Researcher: The target is a DUF4019 domain-containing protein from Burkholderiaceae, possibly just one domain of it: MKCFARGYKLAGACTLAMVSMLAHGAEAGASADELLGDAQRLIQQIDAGRYSAVWQETAPFVKAKYAENGFESGLSQLRQVVGTVSHRGWSSVTRLTYSHDKVVPDGLYANVDYTTWRTDGQVIYEKLSFQLGNDGRWYFTGYAPRASQNVASQAQVGR

The starting design is a 91-residue minibinder: SKKKKDDDEDDEEENEEAEKKIEIAKDTAKEAKKKGPEGYRLAIKALLSILKAMADGTSPKSKKLKKEILDLLLEYIEKSGWLFFEDPDNQ

Co-folded model of the target and the binder:
Amino acid sequence: MKCFARGYKLAGACTLAMVSMLAHGAEAGASADELLGDAQRLIQQIDAGRYSAVWQETAPFVKAKYAENGFESGLSQLRQVVGTVSHRGWSSVTRLTYSHDKVVPDGLYANVDYTTWRTDGQVIYEKLSFQLGNDGRWYFTGYAPRASQNVASQAQVGR
Amino acid sequence: SKKKKDDDEDDEEENEEAEKKIEIAKDTAKEAKKKGPEGYRLAIKALLSILKAMADGTSPKSKKLKKEILDLLLEYIEKSGWLFFEDPDNQ
């Protein structure tokens, strides 16, 4: 049984998949550590302006929507919003399943959220998203600086 | 040669120009409702250009305007849905 992206949740009990499994998702700690490591490498590439390297690790359905130069230019513009970073700390990892979605292919997705401290003293948030590929690797699907956590993935924010 | 202090006078003309350009960028973003995400992308680019032009500003007013620009950038990125594909409401 799969969980759909959201909105069709089990009001309380996806007990089957979550509980039984350190063995299933098994090494959830190891899987979370892998995703955090992948996110760390990717955000370092974004910091360094190595957008072609990011493109190489981008999910195929995203590559089908963009020319590489437009993708790289957009990513550069988004990163410019962040400015000079003092440090970051990841603040959450979220896993999502989409099924029969109109925008994204079916499958497993994950977000890594950062709290990002700028050198001018301001705090912003950054979200990376990934799709799990058929080869078991996480592929980049999105990057956004945000004023607060979980802004774009919420149904209603509005403020 | 101008003997200036780091106060509003130091950045006054720059800040005034930035205020005008910020309002133009807000107008551009309002058109995004008709033009879709491209209106927000244009506004984002304009706001980044204003930040670049204000890089040397150090007065309290310059810092306040840079904060306003950052807040607008973050809002418009969210509304554009650009480079974030997991949310079906990003269309």
């Amino acid at each position: 049984m799969k969980c759909f992206a959201r909105g069709y949740k089990l009001a309380g009990a996806c007990t089957l998949a979550m509980v039984s499994m350190l063995a299933h998702g098994a090494e959830a700690g190891a899987s979370a550590d892998e995703l955090l490591g992948d996110a760390q490498r990717l955000i370092q590439q974004i910091d360094a302006g190595r957008y072609s390297a990011v493109w190489q690790e981008t999910a195929p359905f995203v590559k089908a929507k963009y020319a590489e130069n437009g993708f790289e230019s957009g990513l550069s513009q988004l990163r410019q919003v962040v400015g000079t970073v003092s440090h970051r700390g990841w603040s959450s990892v979220t896993r999502l399943t989409y099924s029969h979605d109109k925008v994204v292919p079916d499958g497993l997705y994950a977000n890594v959220d950062y709290t990002t401290w700028r050198t001018d003293g301001q705090v912003i948030y950054e979200k990376l998203s990934f799709q799990l590929g058929n080869d078991g690797r996480w592929y980049f699907t999105g990057y956004a600086p945000r004023a607060s956590q979980n802004v774009a993935s919420q149904a209603q924010v509005g403020r | 040669s101008k003997k200036k202090k780091d106060d509003d006078e130091d950045d006054e003309e720059e800040n005034e120009e930035a205020e005008k350009k910020i309002e133009i960028a807000k107008d551009t973003a309002k058109e995004a409702k008709k033009k879709g995400p491209e209106g927000y992308r244009l506004a984002i680019k304009a706001l980044l250009s204003i930040l670049k032009a204000m890089a040397d500003g150090t007065s309290p007013k310059s810092k306040k305007l840079k904060k306003e620009i950052l807040d607008l950038l973050l809002e418009y990125i969210e509304k554009s849905g650009w480079l974030f594909f997991e949310d079906p409401d990003n269309q």

Where do they meet?

Modeller: The binder's Leu48 in helix 2, with Leu73 and Ile77 in helix 3, covers a helical patch around target Val81. Binder Leu70 rests on target Arg118, and Leu74 on target Pro145, Arg146 and Ala147. The binder's tail, a loop following helix 3, adds the aromatic Trp82, Phe84 and Phe85. All structures and binding effects here are computed, not measured. Each round mutates the best binder so far, called the reference.

Researcher: Is Glu86Phe + Asp87Met worth pursuing?

Modeller: Not for binding, which is predicted to stay about the same. In the binder's tail, Glu86 only grazes target Val104, and Asp87 has no stable partner. In a shifted pose, Phe86 reaches target Phe71, Leu75 and the strand from Phe140 to Gly142, while Met87 meets target Tyr66. The added hydrophobic contact brings no clear gain, so the starting design remains the reference.

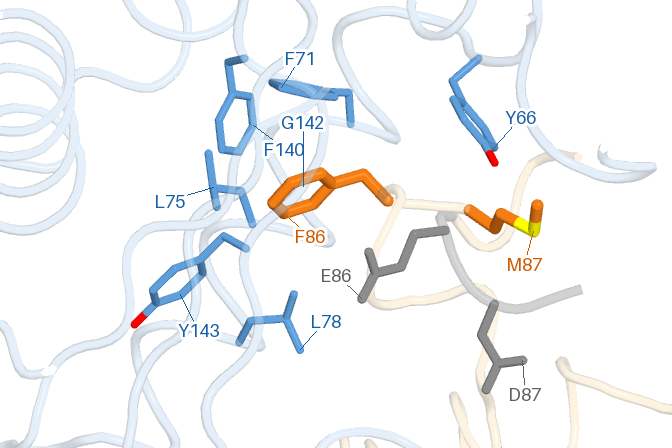
Glu86Phe + Asp87Met near target Tyr66, Phe71 and Phe140, with old side chains gray, new ones orange and target residues blue. Throughout, dashed lines are the polar contacts of just the one model drawn; the text counts only contacts that most of the models share.

Researcher: How does predicted affinity change with Lys67Leu + Asp87Glu?

Modeller: It holds roughly steady. On binder helix 3, Leu67 settles against target Gln122, which the lysine only brushes. The pose shifts, and the longer Glu87 just reaches target Lys65. These contacts seem too peripheral to matter much, and neither mutation is kept.

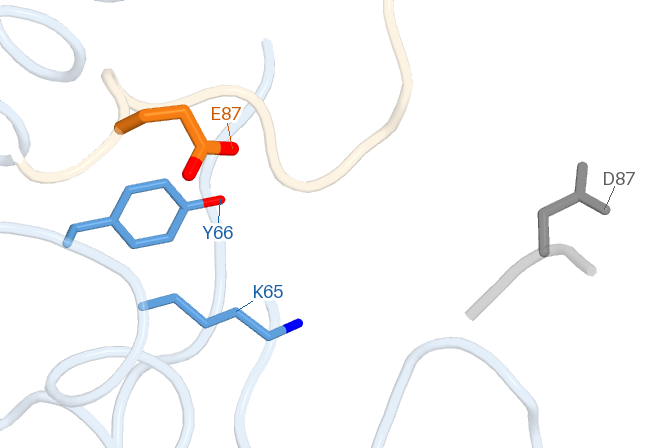
Asp87Glu with target Lys65 and Tyr66.

Researcher: Does binding drop with Leu70Asn + Phe85Val?

Modeller: Yes, it is predicted to drop sharply. In the reference, binder Leu70 lies against target Arg118, and Phe85 against target Phe61, Val62, Tyr66 and Thr141. The variant cannot be placed reliably, so its contacts are unknown. Both mutations remove hydrophobic surface, a plausible cause, but their effects can't be separated.

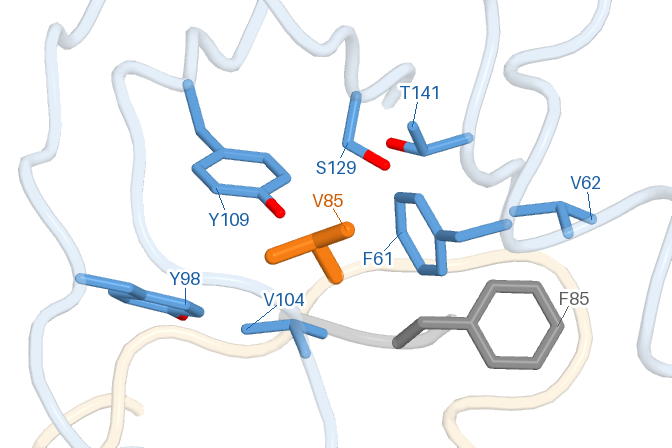
Phe85Val with target Phe61, Val62 and Thr141.

Researcher: I'm worried Ser80Ala + Trp82Leu might wreck binding. Should I be?

Modeller: Binding is predicted to worsen, yes. Binder position 80, ending helix 3, makes no lasting target contact as either residue. Binder Trp82 leans on target Gln77, whereas Leu82 finds no steady partner and the pose moves. Losing the broad indole ring is the likelier cause.

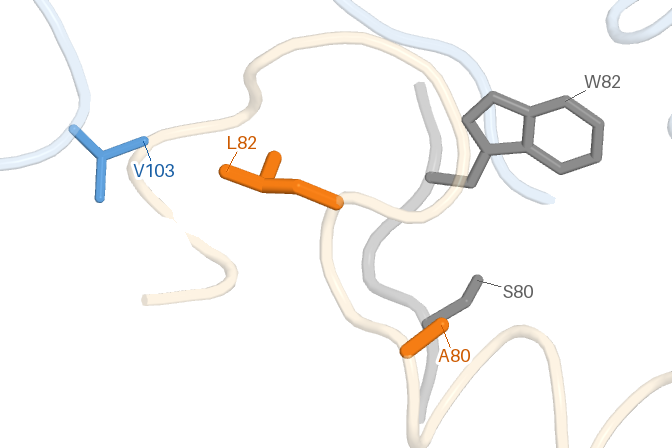
Ser80Ala + Trp82Leu with target Val103.

Researcher: How does Trp82Leu + Asp87Asn compare with the reference?

Modeller: It is expected to bind more weakly. In an altered pose, binder Asn87 gains a hydrogen bond to target Asn111, but Leu82 gives up target Gln77 and merely skims Leu78. Both Trp82Leu variants fare worse, which suggests the tryptophan matters, though neither tests it alone.

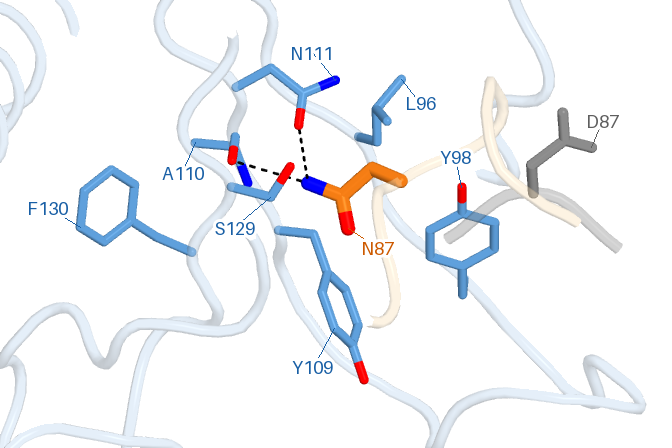
Asp87Asn with target Tyr109, Asn111 and Ser129.

Researcher: Is Lys67Glu + Ile77Tyr worth taking further?

Modeller: No, predicted binding is far worse, with no trustworthy pose. Binder Lys67 has only a glancing contact with target Gln122, but Ile77 nestles among target Leu78, Val81 and Pro145. A long, polar-tipped tyrosine may not fit that hydrophobic spot, although the charge reversal at 67 could also contribute.

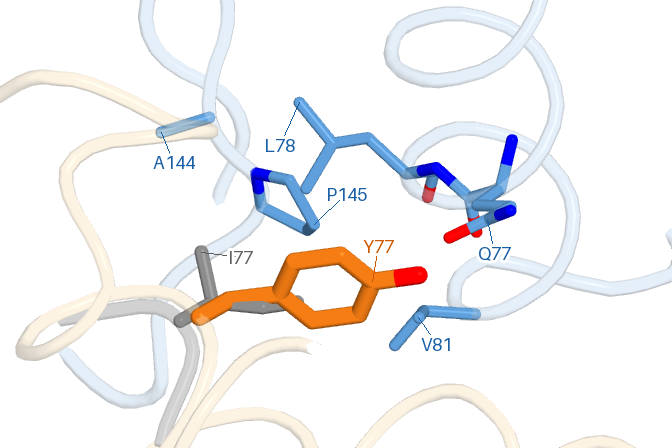
Ile77Tyr, laid onto the reference pose, with target Leu78, Val81 and Pro145.

Researcher: What happens to predicted affinity with Leu73Val + Phe84Ile?

Modeller: It falls steeply. Binder Val73 still touches target Val81, as the leucine does. But where binder Phe84 sits on target Ser129, Ile84 moves to target Tyr66, making side-chain contact and a backbone hydrogen bond. In this shifted pose, binder Leu48 loses target Gln77 and binder Ile77 loses target Pro145. The smaller, branched side chains may unseat the helices.

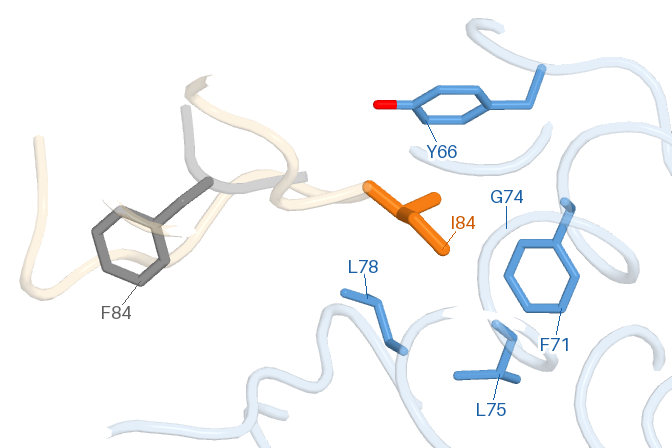
Phe84Ile with target Tyr66, Phe71 and Leu75.

Researcher: Does Leu73His + Ile77Val lower binding?

Modeller: Yes, the predicted loss is large, and no dependable pose emerges. These binder residues sit a helical turn apart, both against target Val81 in the reference. Histidine adds polarity and valine shortens the reach toward target Leu78 and Pro145, so together they probably spoil the hydrophobic face of helix 3.

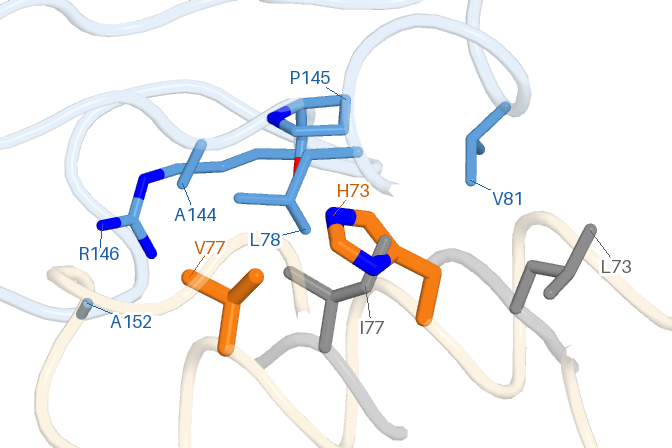
Leu73His + Ile77Val, laid onto the reference pose, with target Leu78, Val81 and Pro145.

Researcher: Should I worry about Leu83Gly + Phe85Trp?

Modeller: No, the prediction is stronger binding. Binder Leu83 only skirts the target strand from Thr141 to Tyr143, whereas Gly83 forms a backbone-to-backbone hydrogen bond with Tyr143. Binder Trp85 makes another with target Thr141. Its ring keeps the phenylalanine's contacts with target Val62 and Tyr66, leaves Phe61, and adds Phe71, Leu75, Phe140 and Gly142.

As the pose shifts, binder Phe84 gains target Tyr143 and Ala144, and binder Glu78 gains target Arg146, though binder Leu48 slips off target Val81. Glycine's flexibility may let the tail lie along the strand while the larger ring anchors it, but neither mutation is tested alone. This becomes the reference.

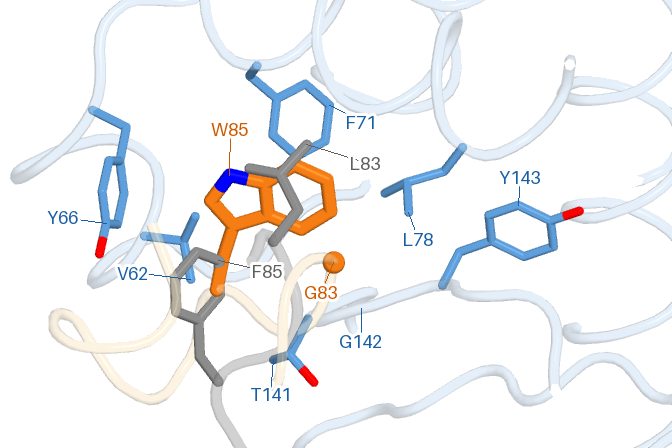
Leu83Gly + Phe85Trp with target Tyr66, Phe71, Thr141 and Tyr143.

Researcher: How does Lys34Asp + Lys45Gln bind compared with that reference?

Modeller: More tightly, according to the prediction. On binder helix 2, Lys45 hardly reaches target Gln77, while Gln45 hydrogen-bonds to it, as two amides readily can. Position 34, in binder helix 1, has no steady target contact either way. The new bond is a plausible explanation, though the changed charge could also help. Both mutations carry forward into the new reference.

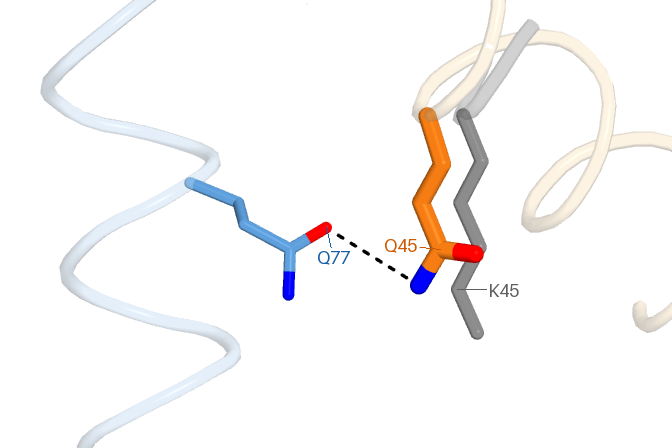
Lys45Gln with target Gln77.

Researcher: Is Glu86Phe + Asp87Met worth pursuing on this background?

Modeller: No, here it is predicted to bind worse. Binder Glu86 now lies against target Phe61, Val104, Tyr109 and Thr141, hydrogen-bonding to the last. Phe86 retains only Phe61 and Val104, and Met87 loses the aspartate's contact with Val104. Binder Trp85 also loses its backbone bond, and Glu78 and Phe84 let go of target Arg146 and Tyr143, respectively. This pair is about neutral in the first round, so its cost apparently depends on how the tail is seated.

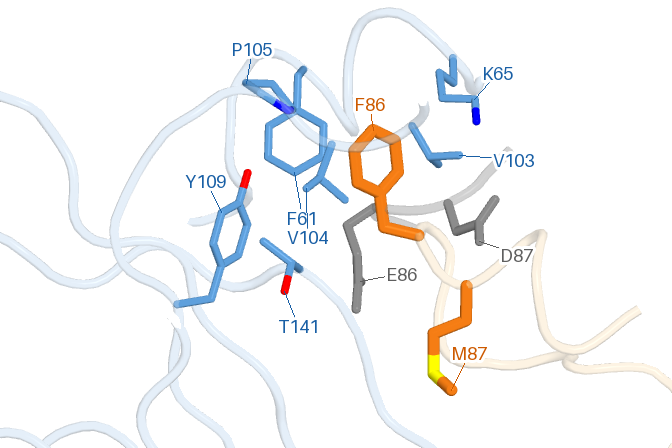
Glu86Phe + Asp87Met with target Phe61, Val104, Tyr109 and Thr141.

Researcher: Describe the change in predicted affinity from Gly57Ala + Glu86Phe.

Modeller: It falls. Binder loop position 57 has no stable target contact before or after. Phe86 keeps only target Thr141, without the hydrogen bond. The pose shifts, parting binder Glu78, Asp87 and Pro88 from target Arg146, Val104 and Val103, respectively. That again points to the glutamate, though alanine might strain its own loop.

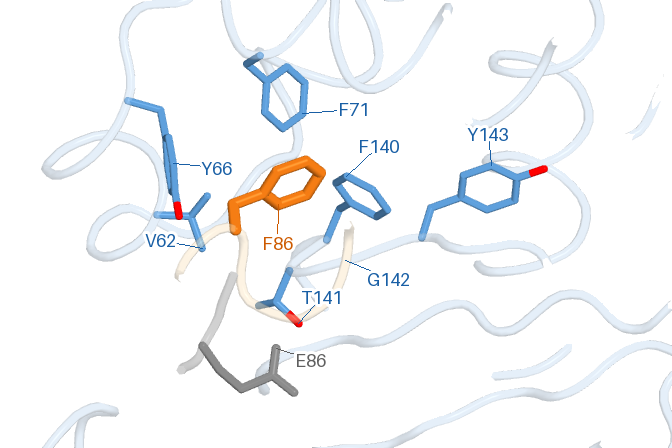
Glu86Phe with target Phe140, Thr141 and Gly142.

Researcher: Does binding drop with Phe84Tyr + Gln91Lys?

Modeller: Yes, a drop is predicted. Binder Phe84 spans target Lys127, Ser129, Gly142, Tyr143, Ala144 and Arg146. Tyr84 keeps just Lys127, Ala144 and Arg146, perhaps because its hydroxyl is hard to accommodate. At the binder's tip, Lys91 trades the glutamine's contact with target Tyr66 for a faint one with Val103, and binder Asp87 loses target Val104. Either mutation could be responsible.

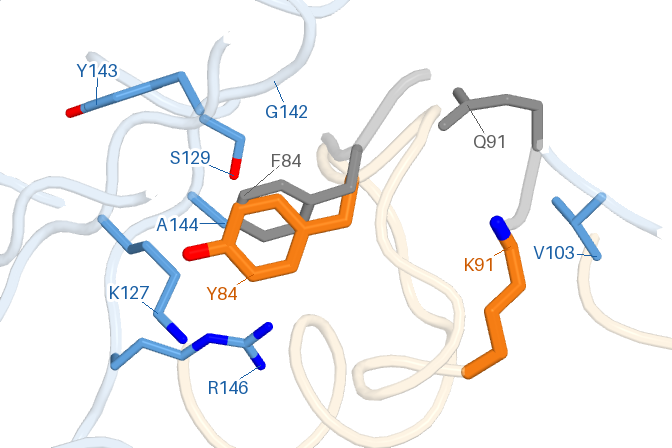
Phe84Tyr + Gln91Lys with target Val103, Lys127, Tyr143 and Arg146.

Researcher: Could Phe84Asp + Glu86Phe harm binding?

Modeller: Yes, it is expected to weaken. Binder Asp84 abandons the ring's broad footprint and scarcely reaches target Thr141. Phe86 contacts target Phe61, Tyr98, Val104 and Tyr109, but cannot make the glutamate's hydrogen bond. In the shifted pose, binder Trp85 gains contact with target Thr141, while Glu78, Asp87 and Pro88 lose their partners. A small acid seems a poor substitute for the ring, even with target Lys127 and Arg146 lining its site.

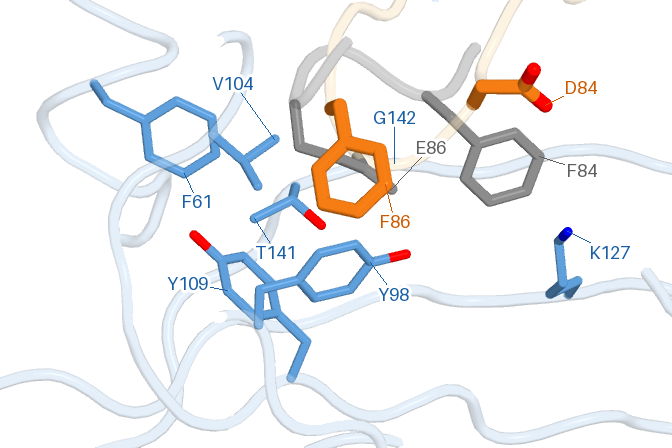
Phe84Asp + Glu86Phe with target Phe61, Tyr109, Lys127 and Thr141.

Researcher: How does Glu78Asn + Gly81Ala compare with the reference?

Modeller: Its modelled binding is weaker. On binder helix 3, Glu78 lies against target Arg146, a complementary charge, while neutral Asn78 meets target Val151 instead. Binder position 81 has no steady target contact either way, but glycine may ease the turn into the tail. The pose shifts: binder Trp85 gains contact with target Thr141, but Glu86 loses that residue, hydrogen bond included, and Phe84 loses target Tyr143.

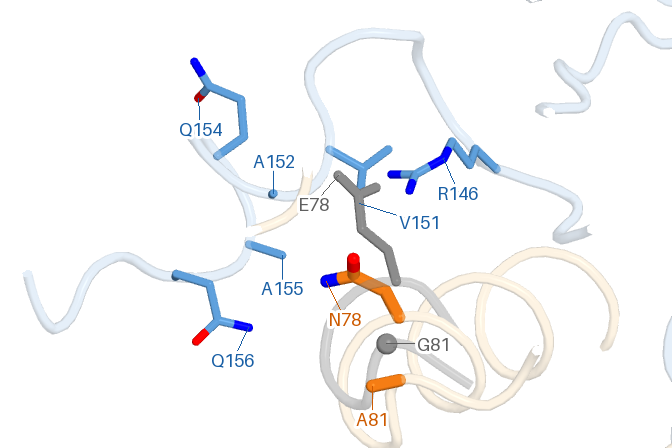
Glu78Asn + Gly81Ala with target Arg146 and Val151.

Researcher: Which design is best overall?

Modeller: The one carrying Lys34Asp + Lys45Gln + Leu83Gly + Phe85Trp. It is predicted to bind better than the start, with a confidently modelled interface: SKKKKDDDEDDEEENEEAEKKIEIAKDTAKEAKDKGPEGYRLAIQALLSILKAMADGTSPKSKKLKKEILDLLLEYIEKSGWGFWEDPDNQ

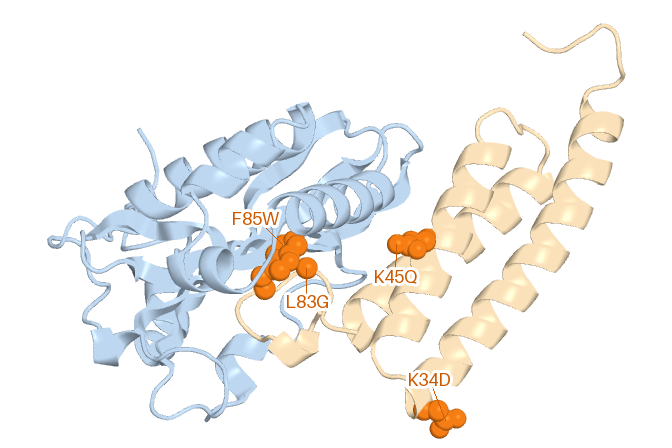
The final complex, with the target pale blue, the binder pale orange and side chains that differ from the start as orange spheres.

Researcher: What does this target want from a binder?

Modeller: The predictions favor a hydrophobic helical face joined to a tail that follows the target's strand. On the helices, that means aliphatic Leu48, Leu73 and Ile77 around target Val81, flanked by Leu70 and Leu74. An amide at binder 45 suits target Gln77, and a glutamate at binder 78 suits target Arg146.

In the tail, they favor Trp82 against the target helix, Gly83 and Trp85 bonded to the strand's backbone, and the Trp85 ring among target Tyr66, Phe71 and Phe140. Binder 84 appears to need phenylalanine, and 86 a glutamate bonded to target Thr141.

Since the mutations come in pairs, each preference is an inference. The predictions argue against smaller or more polar residues at binder 70, 73 and 77, shrinking the tail's aromatics, and replacing Phe84, even with tyrosine. Once the tail lies along the strand, they also disfavor trading Glu86 for a hydrophobic ring.